The surface our binder covers is made of helices, neighbouring strands and the loops around them, and it mixes hydrophobic side chains with polar ones. It belongs to an AAA-like domain-containing protein from Calothrix, and the binder is a three-helix miniprotein of 74 residues. Every structure and binding effect here is a computed estimate, still awaiting experimental confirmation.

Here is the target, possibly one domain of the full protein: FNKFFNESVNSIDTYVHSKIESSLNLLQKGKEEVAVGNLFLPHQNDYHSYKLYILFSGSPLALELPEFTHEQVKDLAQRHQLNWNDTEINNLTQLVGGHPFLVRLALFQIANREINLAQFLQTAPTAAGIYSKHLQRQEYILQQQPELGKAMQEIVGNSHPVNLTTEVRFKLYSLGLVKLQNDQVTPRCELYRQYFRTSIKDNHKTI

And here is the starting binder: PSLEEIVQRRLEEQRELVQRSLSGSLEELGRRVNEIIREMVIQLMQEGFSHDQVMEAVNVMLEAFEQLLQIYFG

A model of the two together, with the target as the first chain:
Amino acid sequence: FNKFFNESVNSIDTYVHSKIESSLNLLQKGKEEVAVGNLFLPHQNDYHSYKLYILFSGSPLALELPEFTHEQVKDLAQRHQLNWNDTEINNLTQLVGGHPFLVRLALFQIANREINLAQFLQTAPTAAGIYSKHLQRQEYILQQQPELGKAMQEIVGNSHPVNLTTEVRFKLYSLGLVKLQNDQVTPRCELYRQYFRTSIKDNHKTI
Amino acid sequence: PSLEEIVQRRLEEQRELVQRSLSGSLEELGRRVNEIIREMVIQLMQEGFSHDQVMEAVNVMLEAFEQLLQIYFG
Repeated sequence: FNKFFNESVNSIDTYVHSKIESSLNLLQKGKEEVAVGNLFLPHQNDYHSYKLYILFSGSPLALELPEFTHEQVKDLAQRHQLNWNDTEINNLTQLVGGHPFLVRLALFQIANREINLAQFLQTAPTAAGIYSKHLQRQEYILQQQPELGKAMQEIVGNSHPVNLTTEVRFKLYSLGLVKLQNDQVTPRCELYRQYFRTSIKDNHKTI
Repeated sequence: PSLEEIVQRRLEEQRELVQRSLSGSLEELGRRVNEIIREMVIQLMQEGFSHDQVMEAVNVMLEAFEQLLQIYFG
């Protein structure tokens, strides 16, 4: 009985191992393509929301995708060999929140000494920062959909949450640009507020 | 617990692992996900689910893993 049970488990485990290796190889291949043309955000609809839906026996299972907590960001920084105190962690999270992609890229670039924390904080919301391709891509998408662009301008121009139609809220939320608080919409993080506010109110467009 | 409840819990465990592994080695992540799926397989077999039910759960976990990789690493 135990021998038969173990043989069945090992057979399935061999299958699983092979499939996991295939998925990791596919990711590395796709990651190289993203790094060349679009480093940060592939065009998958589920990446931009807080939930992933997976069909099981014909029914959807929902998997929540929460942001990193302060403690998780601190642990992640330590794993990158960054011995940051709470002030340094807060400086990062005040700008990018717990956004998994934005946090991951910042820590990676700082750990590899491509940029230090002070330079990151100064340049991140600008075209000179490490997020420039990501921000320009989001800006391009907003330009192609003027109703979303106008809504984003209103959101970043206000110090309080704004009301929008359900369709516009869903589209901006799906892009990962905003978060929803009851029936109110705010920028997902301060990075987006600063970048898109500067883009709108740039009094030095000739610079 | 129902089959769906077991799979849901394992999906959440896998998501948390992927999320915690953003700075880690992909090789280590793959090993840890294999461990989660192996534990689920043992649990399902001990609960008396059929081979087809176990394999359906396994394939859902593998599909989710690939999608989570694209979300957090892609």

We compare each candidate with the baseline, the best design so far.

We begin with glutamate in place of Gln46, which rests against the target's Phe5 from the binder's second helix. Predicted affinity hardly moves, and the baseline stands. Glutamate keeps that contact, probably because the two side chains have nearly the same shape.

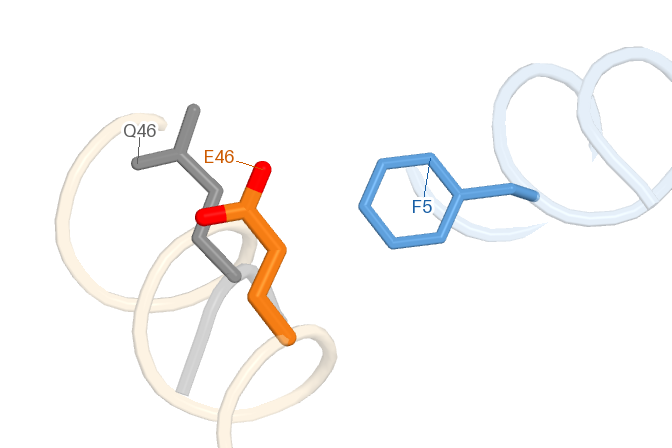
Glutamate in place of Gln46 beside target Phe5, with the old side chain gray, the new one orange and the target blue. Only one of the repeated predictions is pictured each time, with dashes for its possible hydrogen bonds; the discussion ignores those that don't recur across predictions.

Next comes isoleucine in place of Leu22, a first-helix residue with no steady target contact. The modelled interface improves, giving us a new baseline. Isoleucine packs against the target's Phe68, Gln72 and Leu76, and its backbone hydrogen-bonds to Arg79. The differently branched side chain may help this end of the helix settle onto the target.

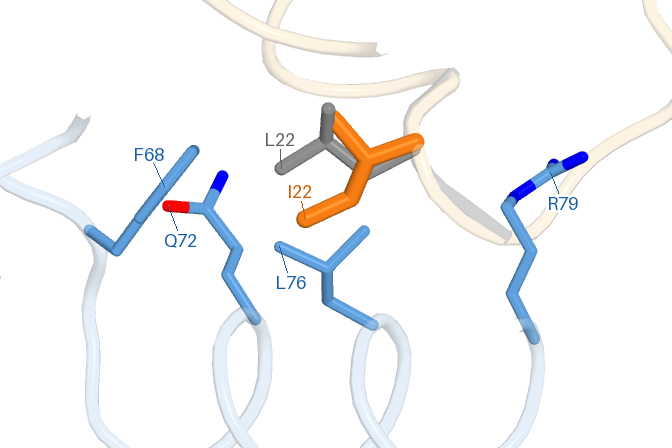
Isoleucine in place of Leu22 near target Phe68, Gln72, Leu76 and Arg79, with the old binder overlaid on the new pose.

Now we combine serine in place of Arg15, glutamate in place of Gln46 and isoleucine in place of the terminal Gly74. On the target, the arginine touches Leu63 and Pro66 and hydrogen-bonds to the Glu64 backbone, the glutamine touches Phe5, and the glycine's backbone bonds to Arg104. Predicted affinity rises, and all three replacements carry forward. Serine retains only Leu63, and glutamate keeps Phe5. Isoleucine packs on the target's Leu27, Gly30 and Phe40, its backbone now bonding to Arg79. That added hydrophobic contact is a plausible cause, though this candidate cannot isolate it.

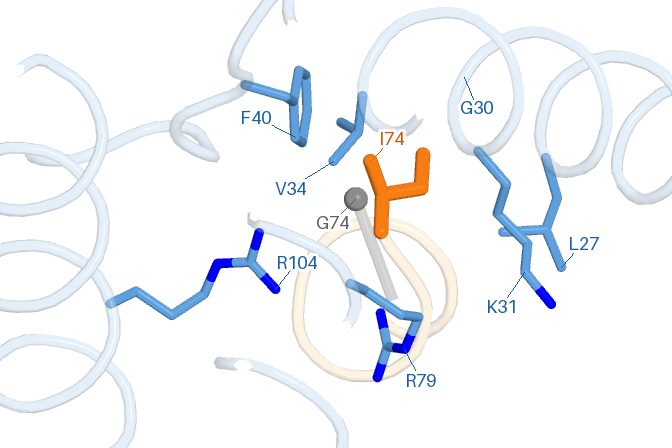
Isoleucine in place of Gly74 among target Leu27, Gly30, Phe40 and Arg79.

What about aspartate in place of Glu4, which lies against the target's Phe56 from the first helix? It is predicted to be tolerated, without displacing the baseline. The shorter acid still reaches the ring, so the extra length seems unnecessary.

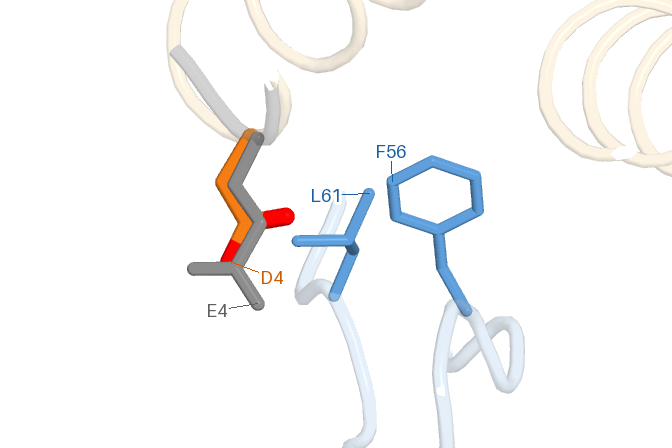
Aspartate in place of Glu4, with target Phe56 and Leu61.

In the second helix, we try valine in place of Ile42, which packs on the target's Val9. The calculation shows no real preference, so isoleucine stays. Valine makes the same contact, apparently needing no more bulk to do so.

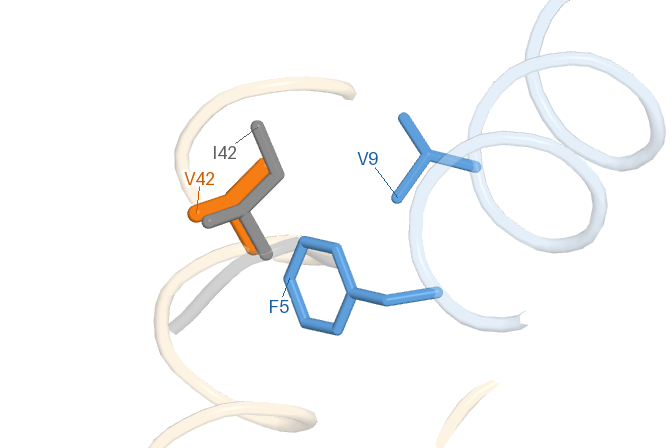
Valine in place of Ile42, with target Phe5 and Val9.

The next candidate has phenylalanine in place of Gln8, isoleucine in place of Leu69 and leucine in place of Tyr72. Gln8 hydrogen-bonds to the backbone of target Ala62. In the third helix, Leu69 packs on target Ser23, Leu24 and Leu27, while Tyr72 packs on target Pro66 and Phe68 and hydrogen-bonds to the Pro66 backbone and, through its own backbone, to Arg79. Predicted affinity falls, and we keep the baseline. Phenylalanine only grazes Ala62, isoleucine loses Leu24, and leucine retains just Phe68. The lost hydrogen bonds and thinner packing could both contribute.

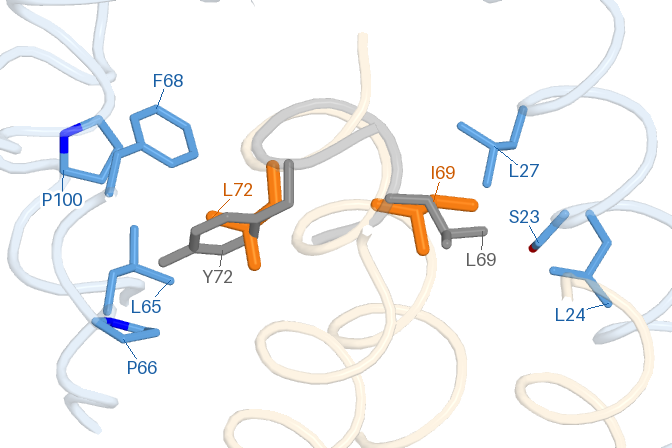
Leucine in place of Tyr72 and isoleucine in place of Leu69, with target Ser23, Leu24, Leu27, Pro66 and Phe68.

Consider histidine in place of Asn34, valine in place of Glu56, methionine in place of Phe65 and aspartate in place of Tyr72. On the target, the asparagine bonds to Asp13 and the His17 backbone and touches Ile20. The glutamate packs on Phe56 and bonds to Ser57, the phenylalanine covers Ile20, Ser23 and Leu24, and the tyrosine holds Pro66 and Phe68. The modelled interface deteriorates sharply, and the set is dropped. The pose shifts: histidine keeps its bond to Asp13 and aspartate forms a salt bridge with target Arg104, but valine has no steady contact and methionine keeps only Ile20. Losing both aromatic rings may outweigh the new charge pair.

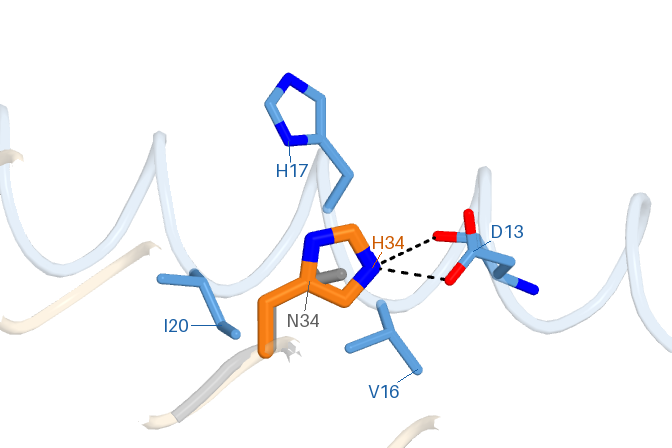
Histidine in place of Asn34 near target Asp13, Val16, His17 and Ile20, with the old binder overlaid on the new pose.

At the binder's tip, we put glutamate in place of Ile74, which sits on the target's Leu27, Gly30 and Phe40. This is predicted to be damaging, so isoleucine remains. Glutamate merely brushes those residues and the nearby arginines, suggesting that this spot suits a hydrophobic side chain better than an acidic one.

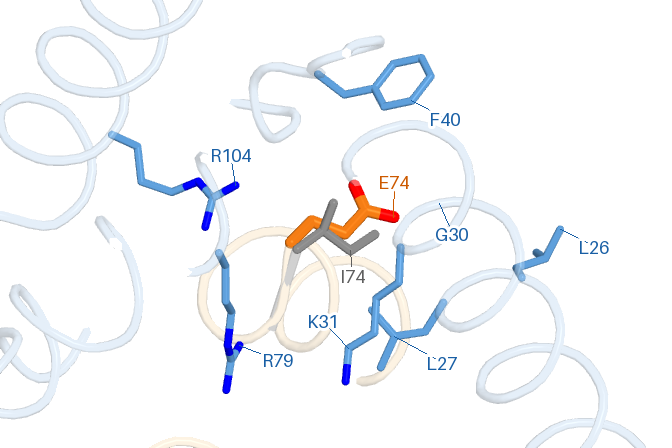
Glutamate in place of Ile74, with target Leu27, Gly30, Phe40, Arg79 and Arg104.

Now take histidine in place of Ile22, proline in place of Glu56 and alanine in place of Tyr72. Their target partners are, respectively, Gln72, the Phe56 and Ser57 pair, and Pro66, Phe68 and Arg79. Predicted affinity decreases steeply, and none is kept. Histidine bonds to Arg79, proline touches only Phe56, and alanine makes just a backbone bond to target Arg104. Removing the tyrosine ring is one likely cost, and proline may also strain the third helix.

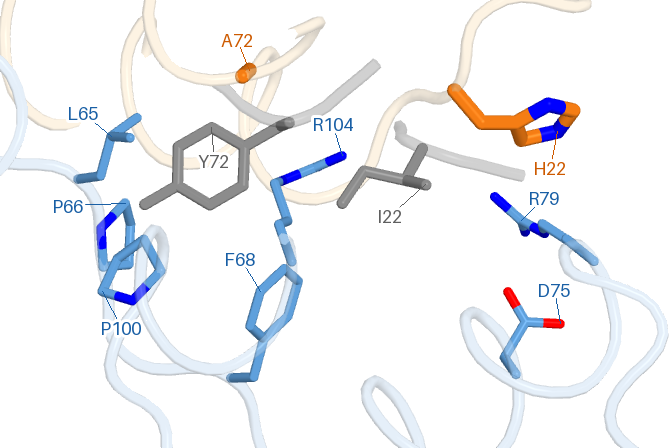
Alanine in place of Tyr72 and histidine in place of Ile22, with target Pro66, Phe68, Arg79 and Arg104.

Another candidate brings phenylalanine in place of Met45, tyrosine in place of Met55 and arginine in place of Glu56. On the target, Met45 touches Phe5 and Val9, Met55 touches Ile12 and Tyr15, and Glu56 engages Phe56 and Ser57. Predicted affinity holds about level, and the baseline is unchanged. Phenylalanine adds target Ser8 and Ile12, tyrosine keeps only Tyr15, and arginine scarcely makes contact. Gains may offset losses, or the bonds to Ser57 may matter little.

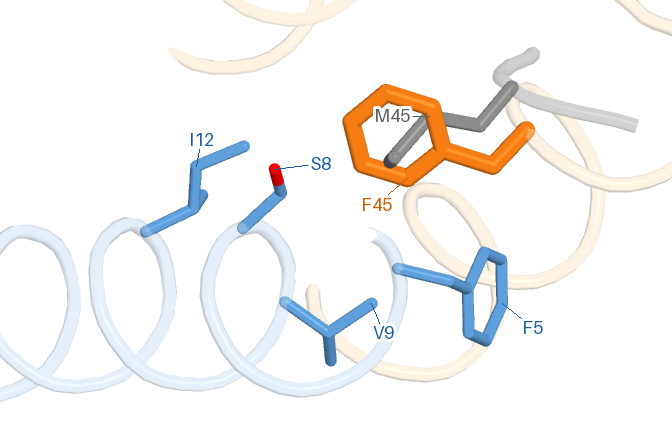
Phenylalanine in place of Met45, with target Phe5, Ser8, Val9 and Ile12.

Then there is leucine in place of Ile37, which meets the target's Val16 from the middle of the second helix. The calculation treats it as neutral, and we retain isoleucine. Leucine also packs on Val16, so either hydrophobic shape seems to serve.

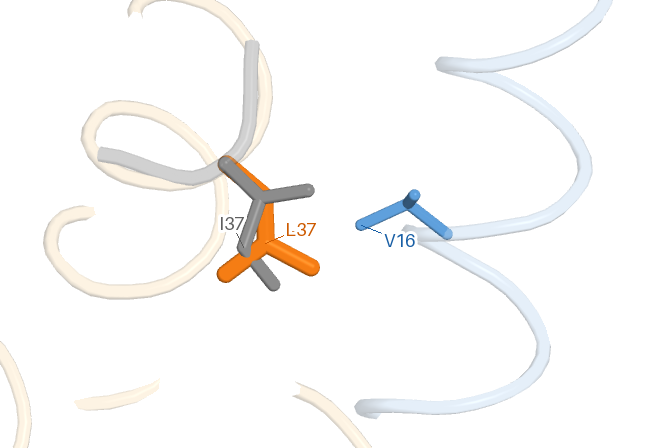
Leucine in place of Ile37, beside target Val16.

We turn to arginine in place of Glu16, phenylalanine in place of Gly30, threonine in place of Val33 and alanine in place of Leu44. Glu16 and Leu44 have no steady target contact. Gly30 skims the target's Ile20 and Leu24, and Val33 packs on Ile20. The combination is favored by the calculation and becomes the baseline. Phenylalanine spreads across target His17, Ile20, Glu21 and Leu24. Threonine keeps Ile20, arginine barely reaches target Pro66, and alanine stays clear. The ring filling space left by glycine is the likeliest explanation, though it is never tested alone.

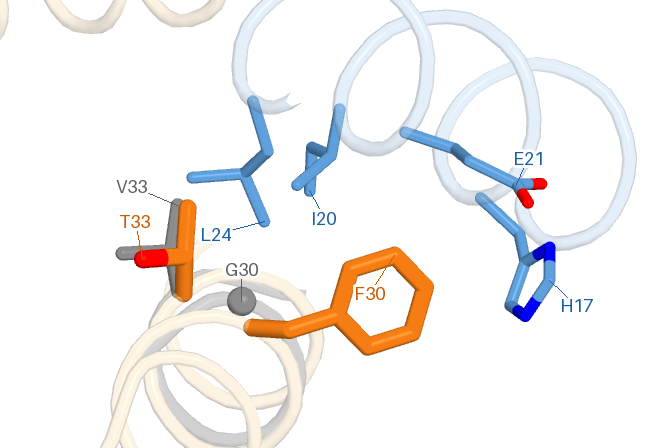
Phenylalanine in place of Gly30 and threonine in place of Val33, with target His17, Ile20, Glu21 and Leu24.

Back at the contact with target Val16, we try proline in place of Ile37. Predicted affinity decreases, so the replacement is discarded. Proline still touches Val16, but the binder's Asn34 loses its packing on target Ile20. Unlike leucine, proline cannot donate a backbone hydrogen bond, and it probably distorts the helix.

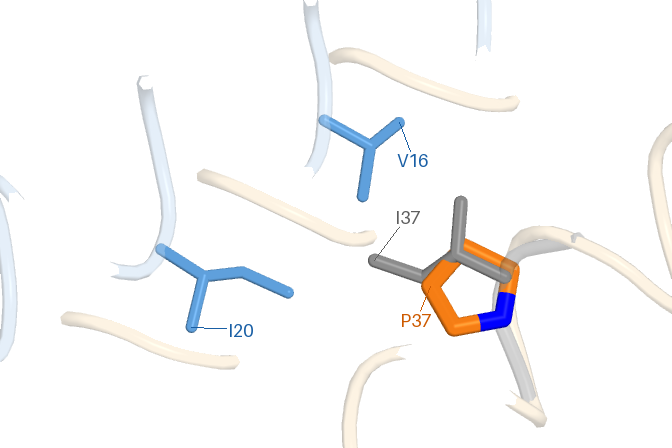
Proline in place of Ile37, with target Val16 and Ile20.

Here we have threonine in place of Ile22, isoleucine in place of Val58, methionine in place of Val60 and lysine in place of Glu66. On the target, Ile22 touches Phe68 and Gln72, Val58 touches Tyr15, Val60 touches Ile54 and Phe56, and Glu66 hardly meets Ser23 and Leu26. The calculation disfavors this set, and the baseline stays. Threonine trades its packing for a hydrogen bond to Gln72, isoleucine adds target Ile12, and the others keep their neighbours. Lost packing at position 22 may be responsible, or the larger side chains may crowd the interface.

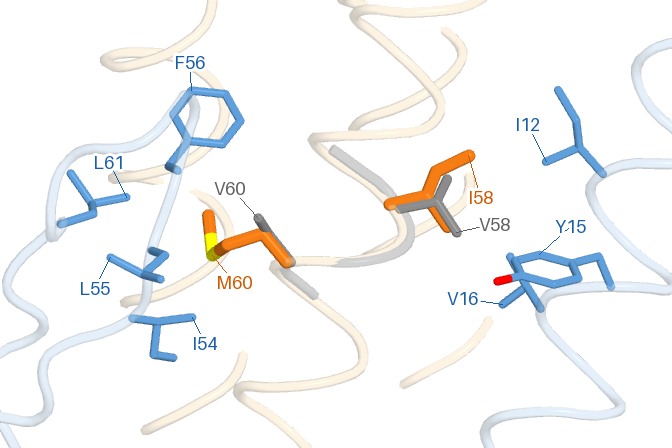
Methionine in place of Val60 and isoleucine in place of Val58, with target Ile12, Tyr15, Ile54 and Phe56.

Next are histidine in place of Leu26, leucine in place of Met45 and arginine in place of Leu69. On the target, the first lightly touches Leu24, Leu27 and Gln28, the second packs on Phe5 and Val9, and the third on Ser23, Leu24 and Leu27. The modelled interface deteriorates, and we take none forward. Histidine bonds to target Lys31 and arginine to Ser23, but arginine gives up Leu24 and leucine gives up Val9. The new hydrogen bonds apparently fail to repay the lost hydrophobic contact.

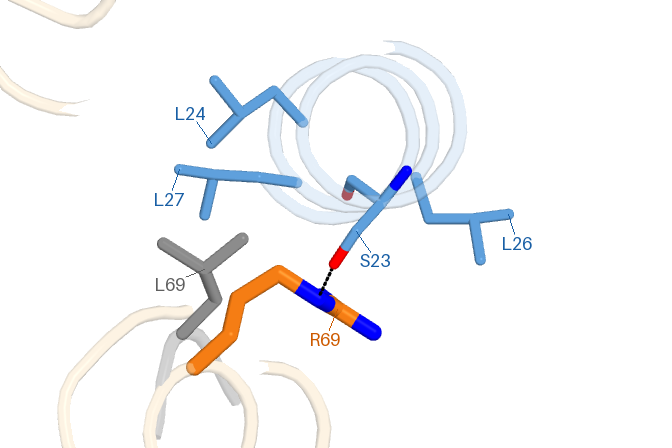
Arginine in place of Leu69, with target Ser23, Leu24, Leu26 and Leu27.

Now we put asparagine alone in place of Tyr72, which packs on target Pro66 and Phe68 and bonds to the Pro66 backbone and Arg79. Predicted affinity falls a long way, so tyrosine stays. Asparagine barely meets the target, and the backbone of binder Ile74 also loses Arg79. As with leucine, aspartate and alanine here, the side chain seems too short to do the tyrosine's work.

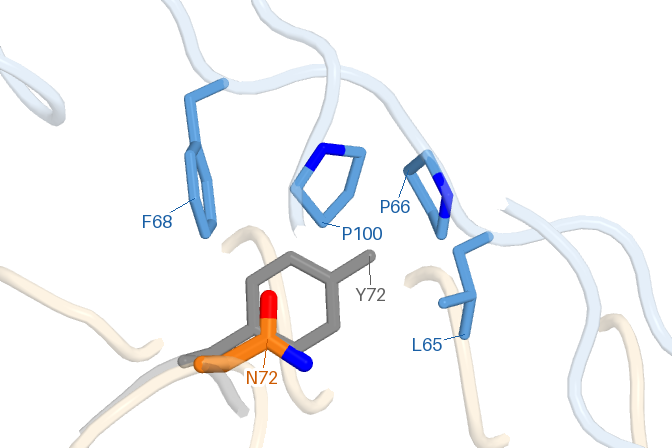
Asparagine in place of Tyr72, with target Leu65, Pro66, Phe68 and Pro100.

The best design overall is therefore the baseline carrying Ser15, Arg16, Ile22, Phe30, Thr33, Ala44, Glu46 and Ile74. Its predicted affinity is far above that of the starting binder, and its interface is modelled with confidence.

Its sequence is: PSLEEIVQRRLEEQSRLVQRSISGSLEELFRRTNEIIREMVIQAMEEGFSHDQVMEAVNVMLEAFEQLLQIYFI

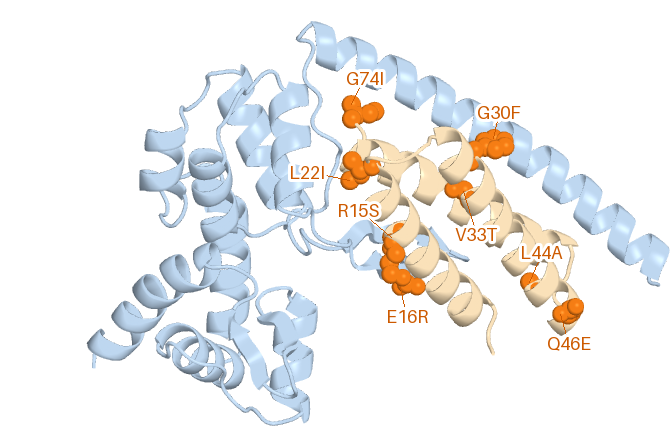
The final complex, with the target pale blue, the binder pale orange and side chains that differ from the start as orange spheres.

So what does this target want? The predictions favor, most clearly, tyrosine at binder position 72, packing on target Pro66 and Phe68 and bonding to that loop's backbone. They also favor isoleucine at 22, beside target Phe68 and Gln72, and a hydrophobic side chain at 74, over target Leu27 and Phe40. With less direct evidence, they favor phenylalanine at binder positions 30 and 65 and leucine at 69, covering the target helix around Ile20, Leu24 and Leu27.

Binder positions 4, 37, 42 and 46 accept conservative replacements in the calculation. What the predictions disfavor is shrinking Tyr72, putting an acid at 74 or placing proline within the second helix. Candidates that trade hydrophobic packing for a new hydrogen bond or salt bridge also tend to lose predicted affinity.